Scientist: The target is a DUF3349 domain-containing protein from Pseudomonadota: MSDSSAGHRLAAIALLQVFPSRQHVPWLTDRLDPELEKPFIGYQAAMALLQAVRSLPSADCELLKSEIARAHELASRNPHDPPRIAALEYALQELKVKCG

The starting antibody Fv is: VH: EVQLQQSGPELVQPGASVKISCKTSGYFASISVVHWVKQSHGKSLEWIGGIIPSNGLTSYKQSFKDKATLTVDKSSSTAYMELNSLTSEDSAVYYCATNALAYWGQGTLVTVSA VL: DILLTQSPAILSVSPGERVSFSCRASQSVRSYLHWFQQRINGSPRLLIEYASNLQSGIPSRFSGSGSGTDFTLTINSVESEDIADYYCQQDRSSPYTFGSGTKLEIK

Predicted starting complex, target first:
């Protein structure tokens, strides 16, 4: 999954947007690294992280906090991708409401 | 480049609390995470946790969840770490760092005396 | 928690020699392994980020390599200012962890 083609990674992200999985949150976070993913795929991964915040149970809050902070730090390596960063900021807002 | 200025050294008694400040020189909103790191004398570095300045969200290493409390004051561009119920094992230099640990404060020595 | 094992604990070399520092992770950190220098009485200083990316302002004699679990920091011609402790650090998985360090001494 992680070393597959861009099309395979995008398909996996699309599935995780619909069926969030605690197990794949770290893999999604890695997609936020601008050295690994171009803006479109990175943005889609940020949207999958947002869906994970919305859908995963409160038991996953510590994982979500640490991984979305890591995603935000990775995405900030390229400040010239506002949609990716904005999606993560929105995910952080929802995470704070859900997990405090 | 971001510069981080930490509060000065602390000498405290067991059971007390201490609050360390970390003032940033740059625009605070551009900082993704402020990290805190402990270094005991003669030992390696130990990550304590991090805080996101924009919304106050924190993440801690499990062993520090009941020891450390991270906060931020956006108006003064300052991050804080409070250490409670101090023991001699808490004697260390404490650092703040930003940008995935690219920029570090000068360190704050905390000494817990008998 | 991901354990980072650094070896050797002490390296003692002459000026101009090539030295390598080893860091091994207990599980894969992919490329999320970073190297720091800490001189006596100083704060840690980032040298190499993401296994091989030289930080701005760091001399080109420093380089990093590796991925997964086995990582190397290299100084291709040691200078006296390089006397310091060297640490690896991973931020792939919380809690973030540091290696125990390698002390570089110059004869």
């Amino acid at each position: 999954m992680s070393d597959s083609s861009a099309g395979h990674r995008l398909a996996a992200i699309a599935l995780l947007q619909v069926f969030p999985s605690r197990q794949h949150v770290p893999w999604l976070t890695d997609r936020l690294d601008p050295e690994l993913e171009k803006p479109f795929i990175g943005y889609q991964a940020a949207m999958a992280l947002l869906q994970a915040v919305r859908s995963l149970p409160s038991a996953d809050c510590e994982l979500l906090k640490s991984e979305i902070a890591r995603a935000h730090e990775l995405a900030s390596r390229n400040p010239h991708d506002p949609p990716r960063i904005a999606a993560l900021e929105y995910a952080l807002q929802e995470l704070k409401v859900k997990c405090g | 480049e971001v510069q981080l200025q930490q509060s000065g050294p602390e000498l405290v008694q067991p059971g007390a609390s201490v609050k360390i400040s970390c003032k940033t020189s740059g625009y605070f909103a551009s900082i993704s995470v402020v990290h805190w790191v402990k270094q005991s004398h003669g030992k390696s570095l130990e990550w304590i946790g991090g805080i996101i300045p924009s919304n106050g969200l924190t993440s801690y290493k499990q062993s520090f969840k009941d020891k450390a409390t991270l906060t931020v004051d956006k108006s003064s561009s300052t991050a804080y770490m409070e250490l409670n119920s101090l023991t001699s094992e808490d004697s260390a230099v404490y650092y703040c760092a930003t940008n995935a640990l690219a920029y570090w404060g000068q360190g704050t020595l905390v000494t817990v005396s008998a | 928690d991901i354990l980072l094992t650094q070896s050797p604990a002490i390296l003692s070399v002459s000026p101009g020699e090539r030295v390598s520092f080893s860091c091994r992770a207990s599980q894969s950190v992919r490329s999320y392994l970073h190297w720091f220098q800490q001189r006596i009485n100083g704060s840690p200083r980032l040298l190499i980020e993401y296994a091989s990316n030289l930080q701005s302002g760091i001399p080109s004699r420093f380089s990093g390599s590796g991925s997964g679990t086995d990582f190397t920091l290299t100084i291709n011609s040691v200078e006296s200012e390089d006397i310091a402790d060297y640490y690896c650090q991973q931020d792939r998985s919380s809690p973030y962890t540091f290696g125990s360090g390698t002390k570089l001494e110059i004869k």

Where do they meet?

Colleague: Mostly on the target's helices. Numbering each chain sequentially, the heavy chain surrounds target Glu73 and covers target Ala69 and Leu92, while the light chain reaches target Asp30, Asp33 and Arg77. All structures and binding changes here are computed, not measured.

Scientist: What does heavy-chain N55A do?

Colleague: Asn55, in CDR-H2, rests against target Lys96 and makes a backbone hydrogen bond to it. Alanine is predicted to stabilize the complex and gives us the current lead. The backbone bond survives, and heavy-chain Ser54 gains a hydrogen bond to target Glu89, though heavy-chain Ser59 loosens from target Ser66. A smaller side chain may let the loop settle differently.

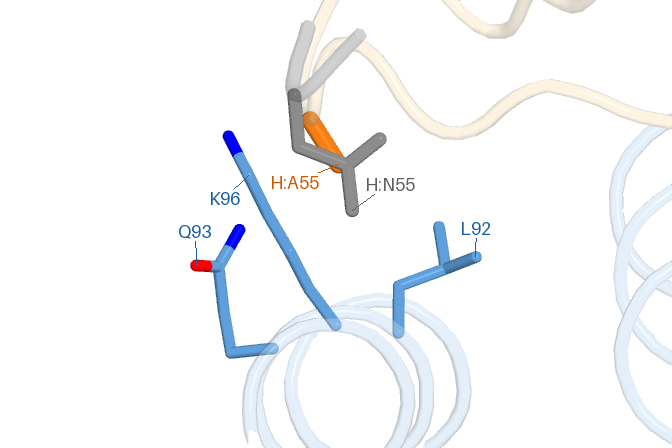
Heavy-chain N55A, with the old side chain gray, the new one orange, and target Leu92, Gln93 and Lys96 blue. Dashes in these pictures mark polar contacts in a single prediction; the description keeps to bonds found in a majority of the models.

Scientist: And light-chain Y50W/D91E?

Colleague: Tyr50 lies against target Arg77, and Asp91 grazes target Arg70. Predicted binding is reduced. Tryptophan keeps the same contact, while the longer glutamate approaches target Glu73, suggesting charge repulsion.

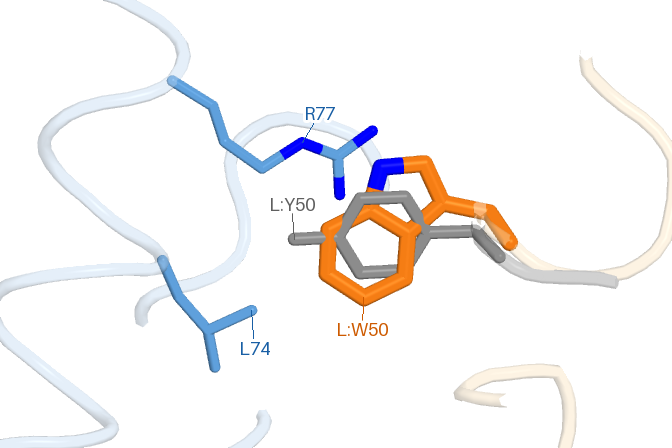
Light-chain Y50W with target Leu74 and Arg77.

Scientist: What about heavy-chain A55G/S59F with light-chain Y32M?

Colleague: Ala55 has its backbone bond, Ser59 skims target Ser66, and Tyr32 hydrogen-bonds to target Asp33 while touching target Leu74. This variant is a far poorer predicted binder. Glycine keeps the backbone bond and phenylalanine meets target Ser66 and Ala69, but methionine loses the Asp33 bond. That loss and thinner heavy-chain contact with target Glu73 may outweigh the added packing.

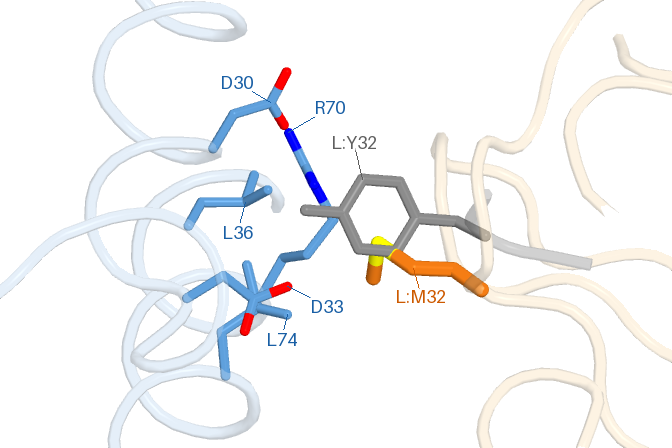
Light-chain Y32M with target Asp30, Asp33, Leu36, Arg70 and Leu74.

Scientist: How does heavy-chain N99I with light-chain Y96H fare?

Colleague: These CDR3 residues only brush target Glu73 and Arg70, respectively. The pair is computed to be unfavorable. Neither replacement holds a steady contact, and heavy-chain Ser32 and Ala100 lose interactions with Glu73, so the originals may support their neighbors.

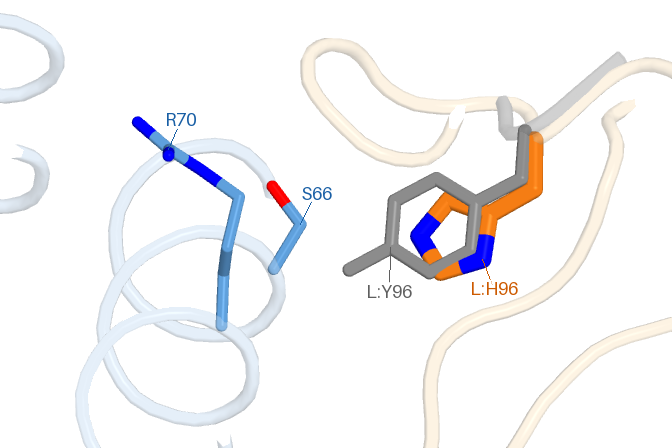
Light-chain Y96H with target Ser66 and Arg70.

Scientist: Heavy-chain I52L?

Colleague: Ile52 sits on target Ala69 and Leu92. Leucine is predicted to destabilize the complex. It keeps Leu92 but trades Ala69 for target His72. Despite contacts gained elsewhere, branching near the backbone may fit this patch better.

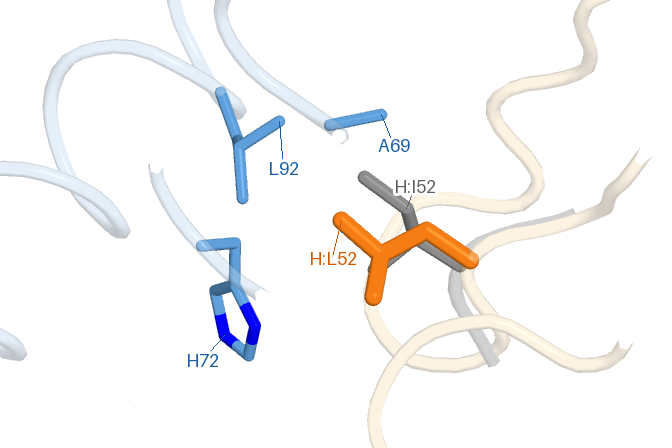
Heavy-chain I52L with target Ala69, His72 and Leu92.

Scientist: What happens with heavy-chain L57V and light-chain S94A?

Colleague: Leu57 contacts target Lys65 and Leu95, while Ser94 grazes target Ser66. Predicted binding is improved, and both mutations join the current lead. Valine meets target Lys65, Leu92 and Lys96. Heavy-chain Ala55 now reaches Leu92, heavy-chain Val33 reaches target Ala69, and the Lys96 backbone bond passes to heavy-chain Gly56. Ala94 stays peripheral, so snugger heavy-chain packing is plausible, though neither mutation is tested alone.

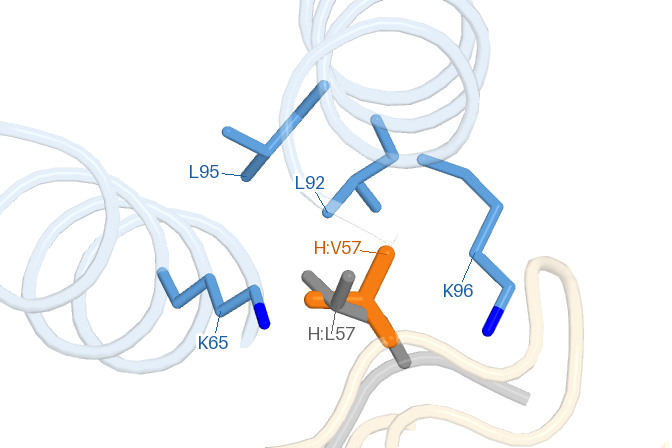
Heavy-chain L57V with target Lys65, Leu92, Leu95 and Lys96.

Scientist: And next door, heavy-chain T58Q?

Colleague: Thr58 hardly reaches target Lys65. Predicted binding is essentially unchanged, so threonine stays. Glutamine only skims target Lys65, Lys96 and Gly100, probably too lightly to matter.

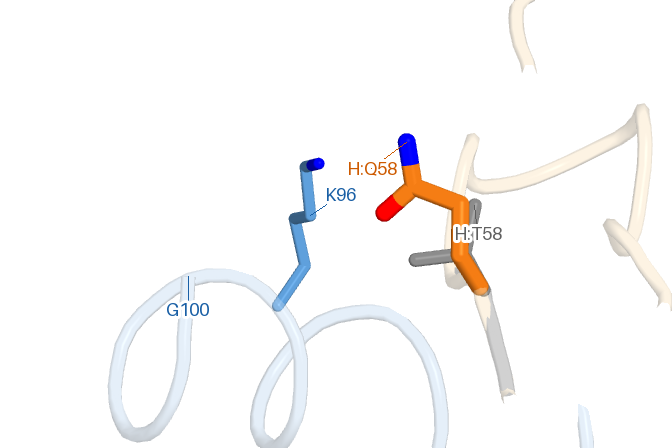
Heavy-chain T58Q with target Lys96 and Gly100.

Scientist: What of light-chain Y50D/R92W?

Colleague: Tyr50 leans on target Arg77. Arg92 forms a salt bridge with target Asp30 and a backbone hydrogen bond to target Arg70, despite the two arginines' like charges. The variant is computed to be strongly unfavorable. No reliable bound arrangement emerges, so blaming the removed positive charge or tyrosine ring is only an inference.

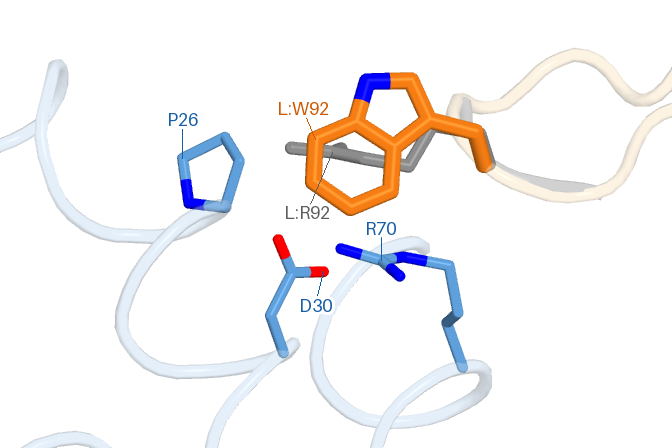
Light-chain R92W, overlaid on the earlier design's pose, with target Pro26, Asp30 and Arg70.

Scientist: Heavy-chain A55Y/V57F?

Colleague: Both residues touch target Leu92, and Val57 also meets target Lys65 and Lys96. Predicted binding is sharply reduced. Tyrosine hydrogen-bonds to target Glu89 and phenylalanine reaches target Leu95, but heavy-chain Ser54 and Gly56 lose their hydrogen bonds. The rings probably displace the loop, even while making contacts of their own.

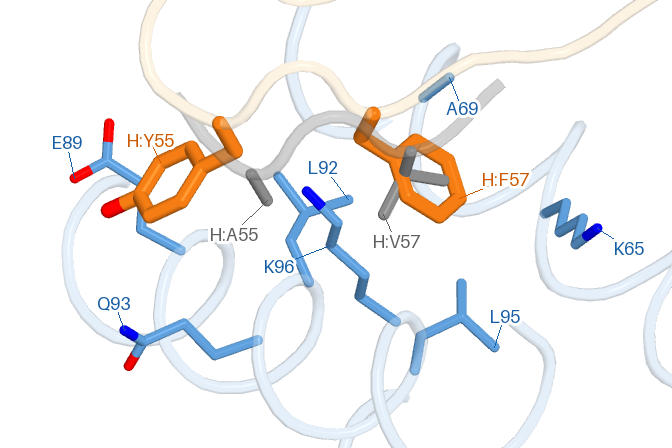
Heavy-chain A55Y/V57F with target residues including Lys65, Glu89, Leu92 and Leu95.

Scientist: How about heavy-chain S32P/I52V with light-chain D91T?

Colleague: Ser32 hydrogen-bonds to target His72 and the backbone of target Glu73. Ile52 covers target Ala69 and Leu92, and Asp91 now lies near Glu73's negative charge. This is a better predicted binder and becomes the current lead. Proline nestles against target His72, Glu73 and Ser76, with a backbone bond to His72. Valine keeps isoleucine's contacts, and heavy-chain Ser54 adds a backbone bond to target Gln93. Proline may stiffen CDR-H1 and neutral threonine may relieve repulsion, but their contributions cannot be separated from valine's.

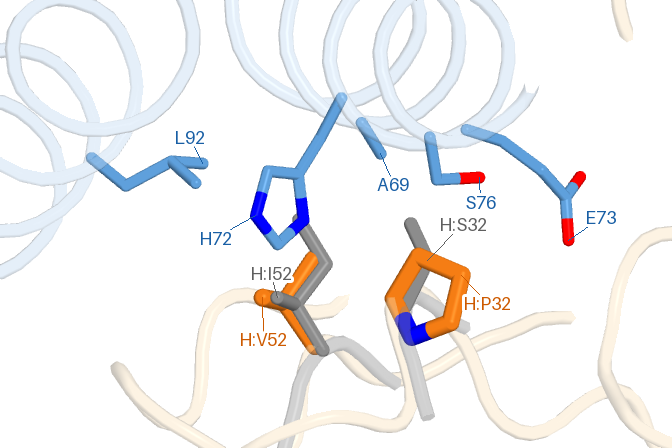
Heavy-chain S32P/I52V with target Ala69, His72, Glu73, Ser76 and Leu92.

Scientist: What does light-chain Y32I/R92K do?

Colleague: Tyr32 bonds to target Asp33 and rests on target Leu74, while Arg92 pairs with target Asp30. The change is predicted to destabilize the complex greatly. Isoleucine makes no lasting contact, and lysine keeps the backbone bond to target Arg70 but loses the salt bridge. Positive charge alone apparently cannot replace arginine's reach and shape.

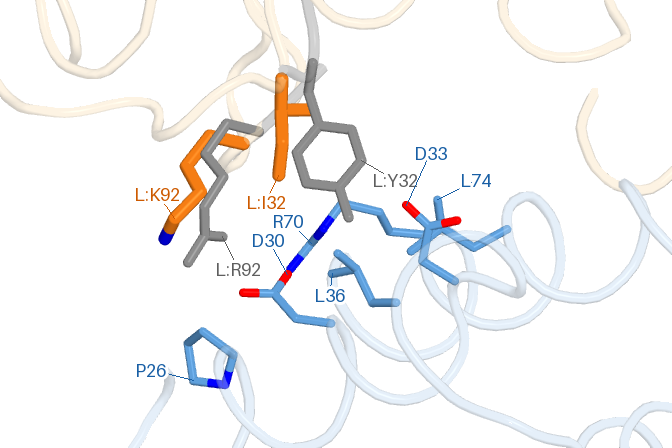
Light-chain Y32I/R92K with target residues including Asp30, Asp33, Arg70 and Leu74.

Scientist: And heavy-chain P32S with light-chain Y32N/R92S?

Colleague: Pro32 sits against target His72, Glu73 and Ser76, while the light-chain pair holds target Asp33 and Asp30. Predicted binding is greatly reduced. Heavy-chain Ser32 recovers its earlier hydrogen bonds, but the light-chain replacements bond to neither aspartate, probably being too short.

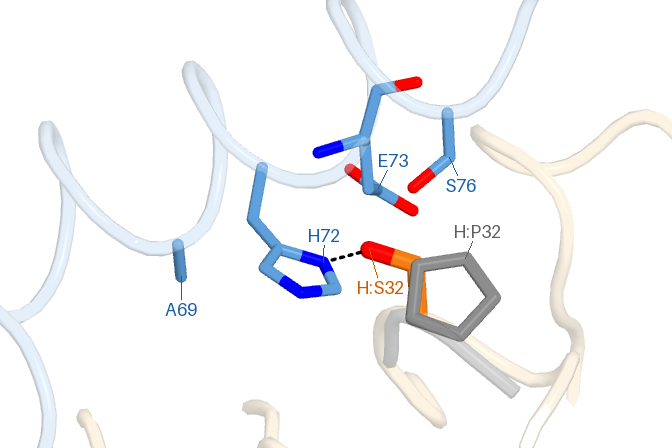
Heavy-chain P32S with target Ala69, His72, Glu73 and Ser76.

Scientist: Heavy-chain T58A/N99T?

Colleague: Thr58 brushes target Lys65, and Asn99 brushes target Glu73. The pair is computed to be roughly neutral and is not kept. Both contacts remain faint, suggesting that small replacements are tolerated.

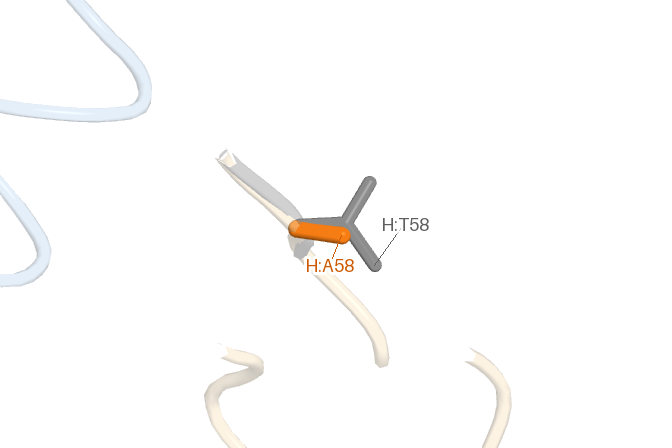
Heavy-chain T58A, with no target residue near enough to draw.

Scientist: What about heavy-chain P32S/A55N with light-chain R92S?

Colleague: Pro32 contacts the helix around target Glu73, Ala55 touches target Leu92, and Arg92 pairs with target Asp30. The result is a much poorer predicted binder, with no dependable pose to interpret. Undoing the favorable alanine mutation while removing the proline and the salt bridge may weaken several patches together.

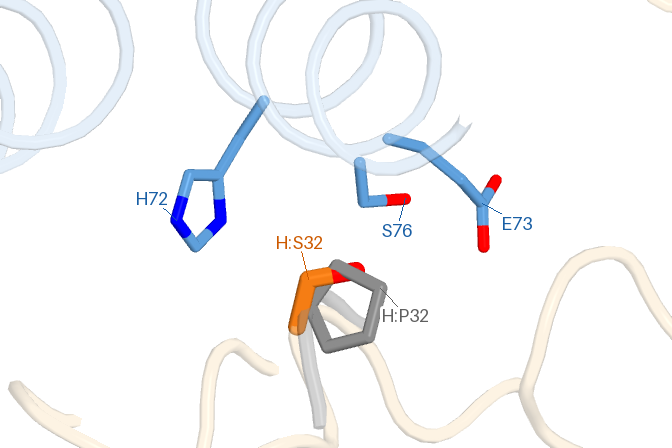
Heavy-chain P32S, overlaid on the earlier design's pose, with target His72, Glu73 and Ser76.

Scientist: And heavy-chain H35R with light-chain A94P?

Colleague: His35 lies against target Glu73 and hydrogen-bonds to it, while Ala94 grazes target Ser66. This is computed to be unfavorable. Arginine forms a salt bridge with Glu73 and proline remains peripheral, but heavy-chain Ala100 loses its packing there, and heavy-chain Lys65 loses its salt bridge with target Glu62. Arginine may crowd the site, or proline may distort CDR-L3.

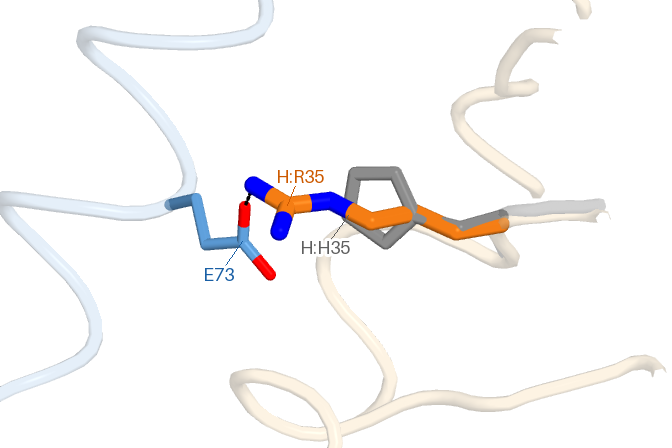
Heavy-chain H35R with target Glu73.

Scientist: Which design comes out best?

Colleague: The one carrying heavy-chain S32P/I52V/N55A/L57V and light-chain D91T/S94A. It is a far better predicted binder than the start, with a confidently modelled interface: VH: EVQLQQSGPELVQPGASVKISCKTSGYFASIPVVHWVKQSHGKSLEWIGGIVPSAGVTSYKQSFKDKATLTVDKSSSTAYMELNSLTSEDSAVYYCATNALAYWGQGTLVTVSA VL: DILLTQSPAILSVSPGERVSFSCRASQSVRSYLHWFQQRINGSPRLLIEYASNLQSGIPSRFSGSGSGTDFTLTINSVESEDIADYYCQQTRSAPYTFGSGTKLEIK

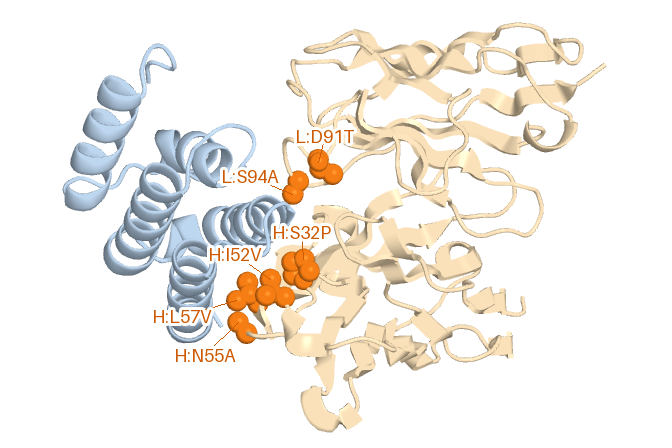
The final complex, with the target pale blue, the binder pale orange, and side chains that differ from the start as orange spheres.

Scientist: So what does this target want?

Colleague: The predictions favor compact, nonpolar heavy-chain residues around target Leu92: Val52, Ala55 and Val57, with Ser54 and Gly56 supplying hydrogen bonds. Around target Glu73, they favor heavy-chain Pro32, Val33, His35 and Ala100, with an uncharged light-chain residue 91 nearby. They also favor keeping light-chain Tyr50 on target Arg77, and light-chain Tyr32 and Arg92 on target Asp33 and Asp30. Every variant replacing either of those last two fares far worse, though always with other mutations present.

They argue against leucine at heavy-chain 52, paired aromatic rings at heavy-chain 55 and 57 and, less certainly, arginine at heavy-chain 35 or an acid at light-chain 91. An added contact seems to help little when it costs the interactions around it.